Researcher: The target is a DUF2769 domain-containing protein from Methanobacteriales.

Target sequence: MDRFQEEYTRIMAMDKIEMQEEVKRLSEDCACPSCPSYKECDEKLFCILGESKCIKDEKGCLCPTCLVASTLGIGISRNFYCTRGSEMDQRTKP

Starting binder sequence: QSERERRLRELRELRENYKLHASFQRENIRKAGSSSARRKHIRLLRRARRIFEMRKADIEAQL

Predicted structure:
Amino acid sequence: MDRFQEEYTRIMAMDKIEMQEEVKRLSEDCACPSCPSYKECDEKLFCILGESKCIKDEKGCLCPTCLVASTLGIGISRNFYCTRGSEMDQRTKP
Amino acid sequence: QSERERRLRELRELRENYKLHASFQRENIRKAGSSSARRKHIRLLRRARRIFEMRKADIEAQL
Repeated sequence: MDRFQEEYTRIMAMDKIEMQEEVKRLSEDCACPSCPSYKECDEKLFCILGESKCIKDEKGCLCPTCLVASTLGIGISRNFYCTRGSEMDQRTKP
Repeated sequence: QSERERRLRELRELRENYKLHASFQRENIRKAGSSSARRKHIRLLRRARRIFEMRKADIEAQL
């Protein structure tokens, strides 16, 4: 199991309130609000939470040098989570 | 071979992404309208550089 799967499993085992607090904490380190592709729709952490409701254009991706993505060991070979879906979504698609 | 090629592609992509991120933050530093905003963007640029160096070292260790 890689770092992402270990952390994803840990987060998914949390109860609803604990998970909301962890997502809030991780969102503070998320690079997405600074990203060229970002549209303000009160969304972040697309690598975990999934595809954006607002972002439709891929104008650049900062995931390779994002603290959250780097801590999870993701964001290089799979990216643009905002338009393509979460890391889990992208791992499970053919 | 194939593993090495994958790591080299990742390294190239990481370098290109860092150039983009650094360029974006340098522009934000130049445009900053307050001391506070400027310091924020300097911190973000430093963070991006540290992450780049860490991930670069991780990939290079797998070559």

Modeller: Every structure and outcome discussed here is computed, so what we say about binding is prediction rather than measurement.

Researcher: The first binder variant is Glu13Asp + Leu14Ser. Glu13 only grazes the target's Ile76 and Ser77, while Leu14 rests on its Pro64. What happens?

Modeller: The variant is far inferior by the score, so the starting binder remains the parent sequence. It has no reliable placement from which to read contacts. A small, polar serine probably covers the proline ring poorly, but either swap could be responsible.

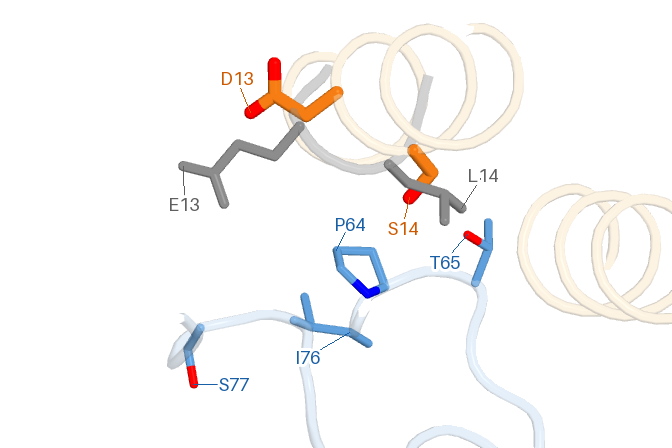
Glu13Asp + Leu14Ser is shown with old side chains in gray, new ones in orange, and target Pro64, Thr65, Ile76 and Ser77 in blue. These views use one predicted model apiece and draw its polar contacts as dashes; the text goes by what most predictions agree on, which may be fewer bonds.

Researcher: What about His21Tyr? The binder's histidine lies against target Leu62 and Thr65, and hydrogen-bonds to that threonine.

Modeller: It is inferior to the parent sequence by the score. The binder's position becomes uncertain, so I can only infer that the longer tyrosine cannot reproduce histidine's combination of close fit and hydrogen bonding.

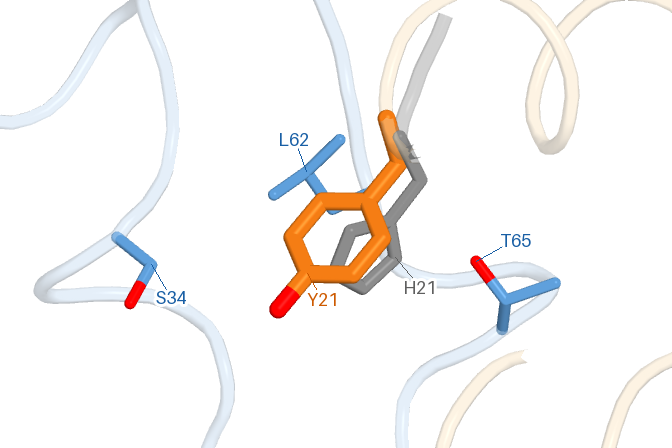
His21Tyr is overlaid on the parent sequence's pose, beside target Ser34, Leu62 and Thr65.

Researcher: How does Glu13Thr fare, replacing the glutamate that skims target Ile76 and Ser77?

Modeller: The modelled interface improves, and this becomes the parent sequence. Thr13 settles against the target's Ile76, whose hydrocarbon side chain probably suits threonine's methyl group better than a charged carboxylate.

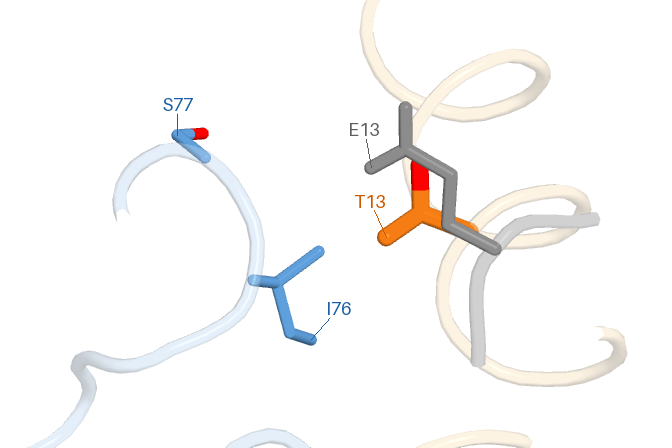
Glu13Thr appears with target Ile76 and Ser77.

Researcher: Nearby on the binder's first helix, Glu10 also leans on target Ile76. What does Glu10Ser do?

Modeller: The score is about level, and the swap is not kept. Serine hardly reaches Ile76, while binder Asn17 gains a hydrogen bond to the backbone of target Cys61. These changes may offset each other, or both may matter little.

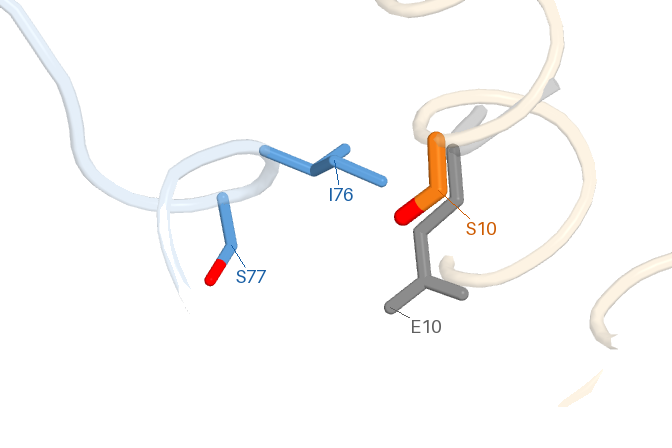
Glu10Ser is drawn beside target Ile76 and Ser77.

Researcher: On the binder's second helix, Arg55 hydrogen-bonds to the backbone of target Pro64 and Ile74 and lies against Ser70 and Ile76. What follows from Arg55Met?

Modeller: The modelled interface deteriorates, with no dependable pose for the variant. Methionine is long and flexible, but its side chain cannot donate hydrogen bonds to backbone carbonyls, which is the likely cost.

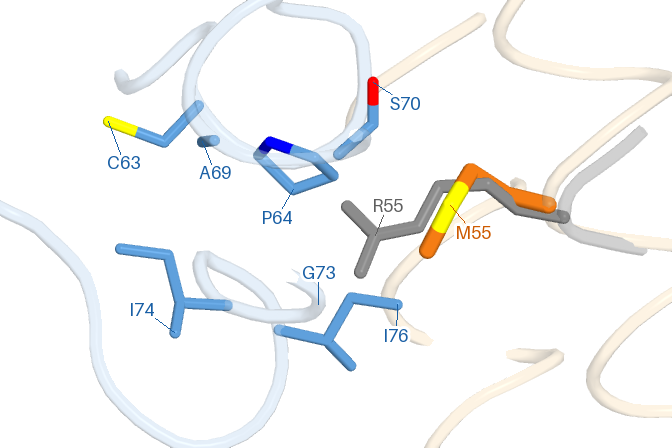
Arg55Met is shown among target residues including Pro64, Ser70, Ile74 and Ile76.

Researcher: And Phe24Ile? That first-helix phenylalanine touches the target's Ser34, Cys35 and Pro36.

Modeller: By the score it is far superior, and it becomes the parent sequence. Ile24 contacts target Pro36 and Leu62, and binder Leu20 now reaches Leu62 too. The compact, branched side chain may let the helix nestle against this nonpolar loop surface better than the broad ring does.

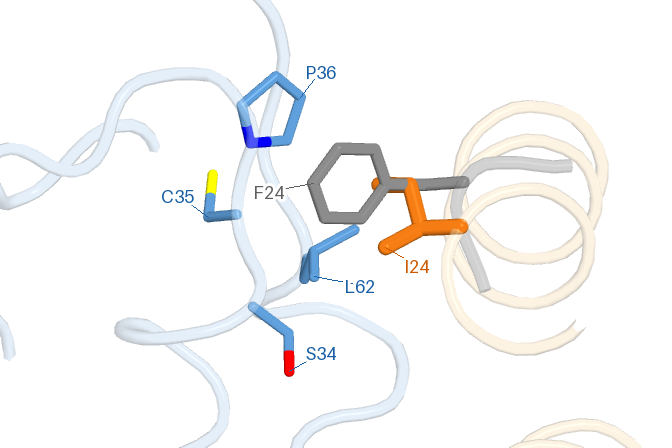
Phe24Ile appears with target Ser34, Cys35, Pro36 and Leu62.

Researcher: Take Glu10Asp + Tyr18Ile. In the current parent sequence, Glu10 touches target Ile76 and hydrogen-bonds to Ser77, while Tyr18 sits against target Thr65.

Modeller: This variant is superior by the score, and both swaps carry forward. Asp10 keeps the Ile76 contact without the hydrogen bond, and Ile18 still meets Thr65. The contacts do not explain the gain, and neither swap can be credited alone.

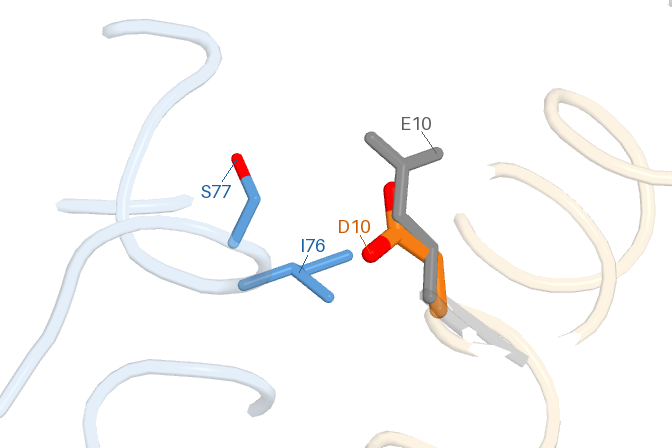
The Glu10Asp swap is shown near target Ile76 and Ser77.

Researcher: What about Thr13Phe + Asn17Ala? Binder Thr13 touches target Ile76. Binder Asn17 rests on target Pro64 and hydrogen-bonds to the backbone of Cys61 and Thr65, as well as to the Thr65 side chain.

Modeller: Together they improve the modelled interface, giving a new parent sequence. Phe13 spreads across target Cys61, Pro64, Ile76, Asn79 and Phe80, while Ala17 retains only Pro64. Binder Asp10 now touches and hydrogen-bonds to target Ser77, and binder Leu20 reaches target Pro36. The binder's Gln25 loses its hydrogen bond to target Ser34, and its Ile51 leaves target Cys66. Burying the ring plausibly helps outweigh the lost polar contacts, though this variant cannot separate the swaps.

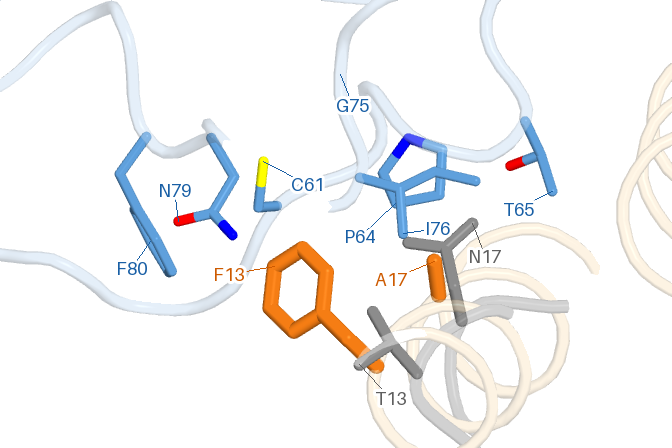
Thr13Phe + Asn17Ala is drawn with target residues including Cys61, Pro64, Thr65, Ile76, Asn79 and Phe80.

Researcher: Suppose Ala17Asn puts asparagine back where the alanine touches target Pro64.

Modeller: The result is inferior by the score, so Ala17 stays. Asparagine recovers its hydrogen bonds to target Cys61 and Thr65, but binder Phe13 loses target Phe80. A small residue here may leave the ring room to settle, and the hydrogen bonds may not repay the cost of stripping water from an amide.

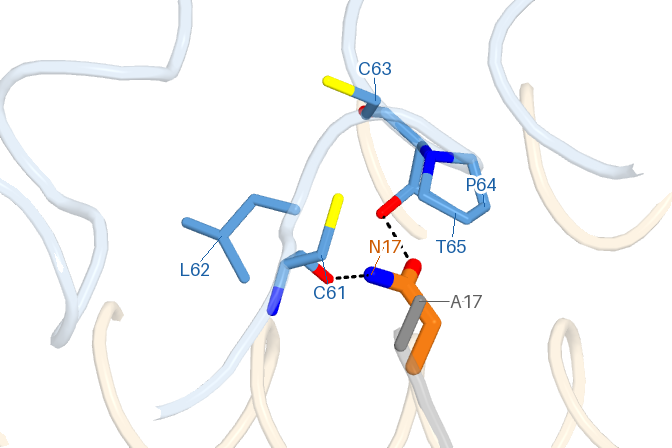
Ala17Asn is shown beside the target stretch from Cys61 to Thr65.

Researcher: Ile59, on the binder's second helix, just brushes target Ile76. How does Ile59Phe compare?

Modeller: The modelled interface deteriorates. Phe59 does make fuller contact with Ile76, but binder Asp10 loses its hydrogen bond to target Ser77. Extra bulk may disturb how that loop meets the first helix.

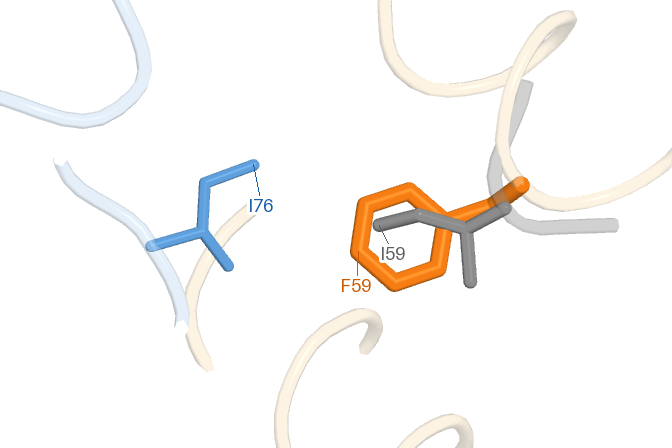
Ile59Phe appears next to target Ile76.

Researcher: What does Arg55Leu do? The arginine still bonds to the target backbone at Pro64 and Ile74 and touches Ser70 and Ile76.

Modeller: It is far inferior by the score. Leu55 makes only glancing contact with target Pro64 and Ile76, and binder Asp10 no longer rests against target Ser77. Leucine seems to lack both the reach and the hydrogen-bond donors this site favors.

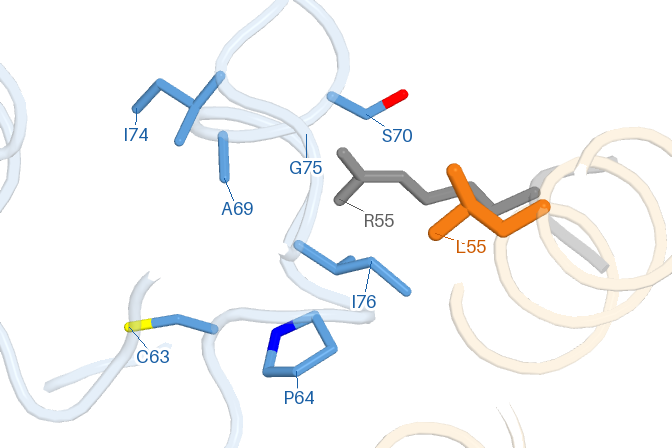
Arg55Leu is drawn with target residues including Pro64, Ser70, Ile74 and Ile76.

Researcher: And Arg55Tyr, replacing that same arginine with the same contacts?

Modeller: The score places it as inferior to the parent sequence. Tyr55 lies against target Ser70 and Ile76 and hydrogen-bonds to the Ser70 backbone. That apparently does not replace arginine's bridge between target Pro64 and Ile74.

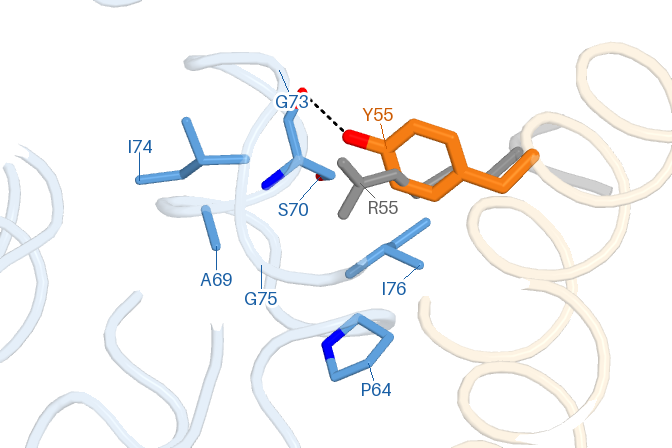
Arg55Tyr is shown among target residues including Pro64, Ser70, Ile74 and Ile76.

Researcher: One helical turn away, binder Ile51 sits against target Thr65 and Leu67. What happens with Ile51Ala?

Modeller: The modelled interface deteriorates sharply. Ala51 keeps Thr65 but loses Leu67. Binder Asp10 also parts from target Ser77, and binder Phe13 from target Cys61. In exchange, binder Gln25 hydrogen-bonds to target Ser34, and binder Arg55 gains contact with target Pro64 and a bond to the Cys63 backbone. Such scattered changes suggest that isoleucine's bulk helps seat the whole binder.

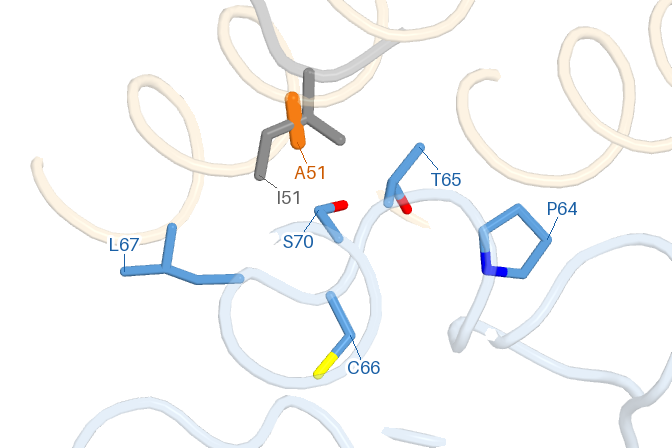
Ile51Ala appears with target Pro64, Thr65, Cys66, Leu67 and Ser70.

Researcher: Consider Arg47Gln + Arg55Met. Binder Arg47 forms a salt bridge with target Asp29 and touches Leu67. Binder Arg55 has its backbone bonds to target Pro64 and Ile74, plus contact with Ser70 and Ile76.

Modeller: The pair is inferior by the score. Gln47 still touches Leu67, Met55 still touches Ser70 and Ile76, and binder Ile59 now meets Ile76 too. The salt bridge and backbone bonds vanish, which probably explains the decline. Since Arg55Met alone is unfavorable in an earlier parent sequence, the share due to Arg47Gln is unclear.

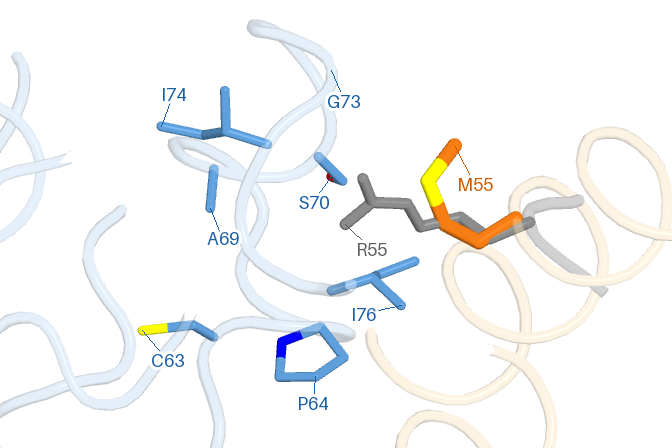
The Arg55Met swap is drawn near target residues including Pro64, Ser70, Ile74 and Ile76.

Researcher: What about Glu53Leu? This second-helix glutamate has no lasting contact with the target.

Modeller: The score is essentially unchanged, and the parent sequence stands. Leucine makes no consistent contact either, so the position probably has little say in the interface.

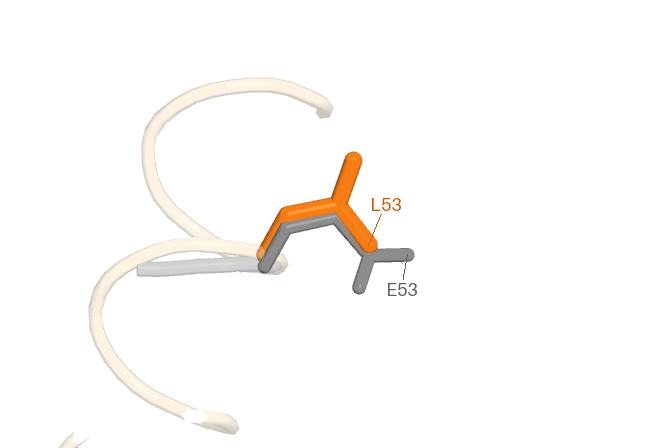
Glu53Leu is shown with no target residue close enough to draw.

Researcher: How does Ser35Gly + Ile51Thr fare? Binder Ser35, on the second helix, has no regular partner on the target, while Ile51 meets target Thr65 and Leu67.

Modeller: The modelled interface deteriorates, and neither swap is kept. Gly35 remains without a partner, and Thr51 holds Thr65 but loses Leu67. Binder Phe13 loses target Cys61 and Phe80, and binder Asp10 loses its bond to target Ser77, though binder Gln25 gains one to target Ser34. The resemblance to Ile51Ala points to reduced nonpolar bulk at position 51, but glycine could also loosen the helix.

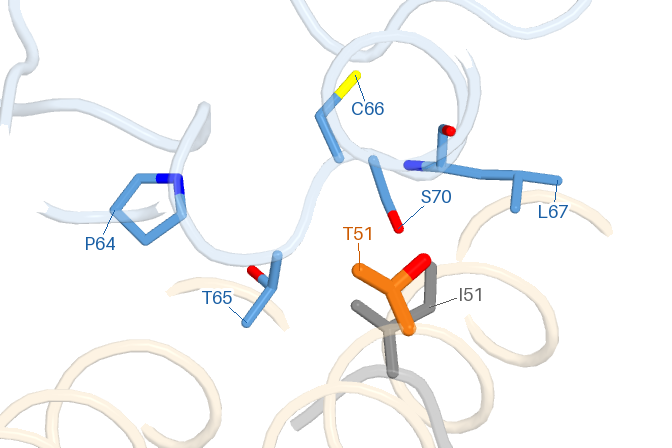
The Ile51Thr swap appears with target Pro64, Thr65, Cys66, Leu67 and Ser70.

Researcher: Which design ranks highest overall?

Modeller: The one carrying Glu10Asp + Glu13Phe + Asn17Ala + Tyr18Ile + Phe24Ile. It is far superior to the start by the score, and its interface is predicted with confidence.

Its sequence is: QSERERRLRDLRFLREAIKLHASIQRENIRKAGSSSARRKHIRLLRRARRIFEMRKADIEAQL

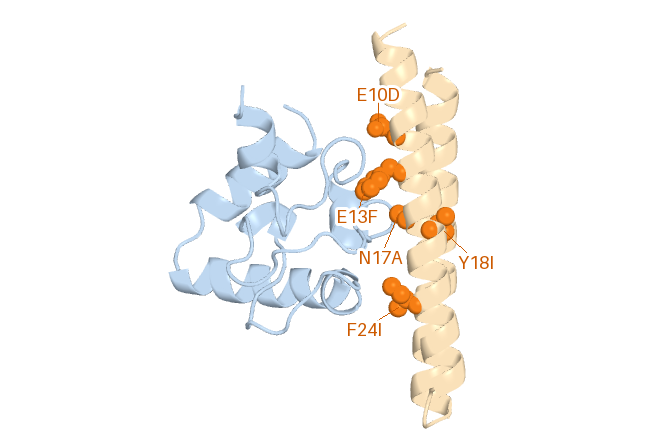
The whole final complex shows the target in pale blue and the binder in pale orange, with side chains that differ from the start as orange spheres.

Researcher: What does this target want from a binder?

Modeller: The predictions favor a largely nonpolar first helix fitted to the target's loops. That means an aromatic ring at binder position 13, reaching target Pro64, Ile76 and Phe80, with a small alanine nearby at 17. At 24 they favor a compact, branched isoleucine, which joins binder Leu20 on target Leu62. The binder's Leu14 covers target Pro64, while its Ile18 and hydrogen-bonding His21 meet target Thr65. Binder Asp10 bonds to target Ser77, although that position seems more tolerant.

On the second helix, they favor isoleucine at 51, spanning target Thr65 and Leu67, and arginine at 55, bonding to the target backbone at Pro64 and Ile74. Binder Arg47 pairs with target Asp29 and is reasonable to retain, though its separate value is untested.

They argue against shrinking binder position 51, replacing Arg55 with methionine, leucine or tyrosine, restoring asparagine beside Phe13, or placing larger aromatic rings at 21, 24 or 59. In these models, an added contact or hydrogen bond can leave a design worse off when it disturbs the fit of its neighbors.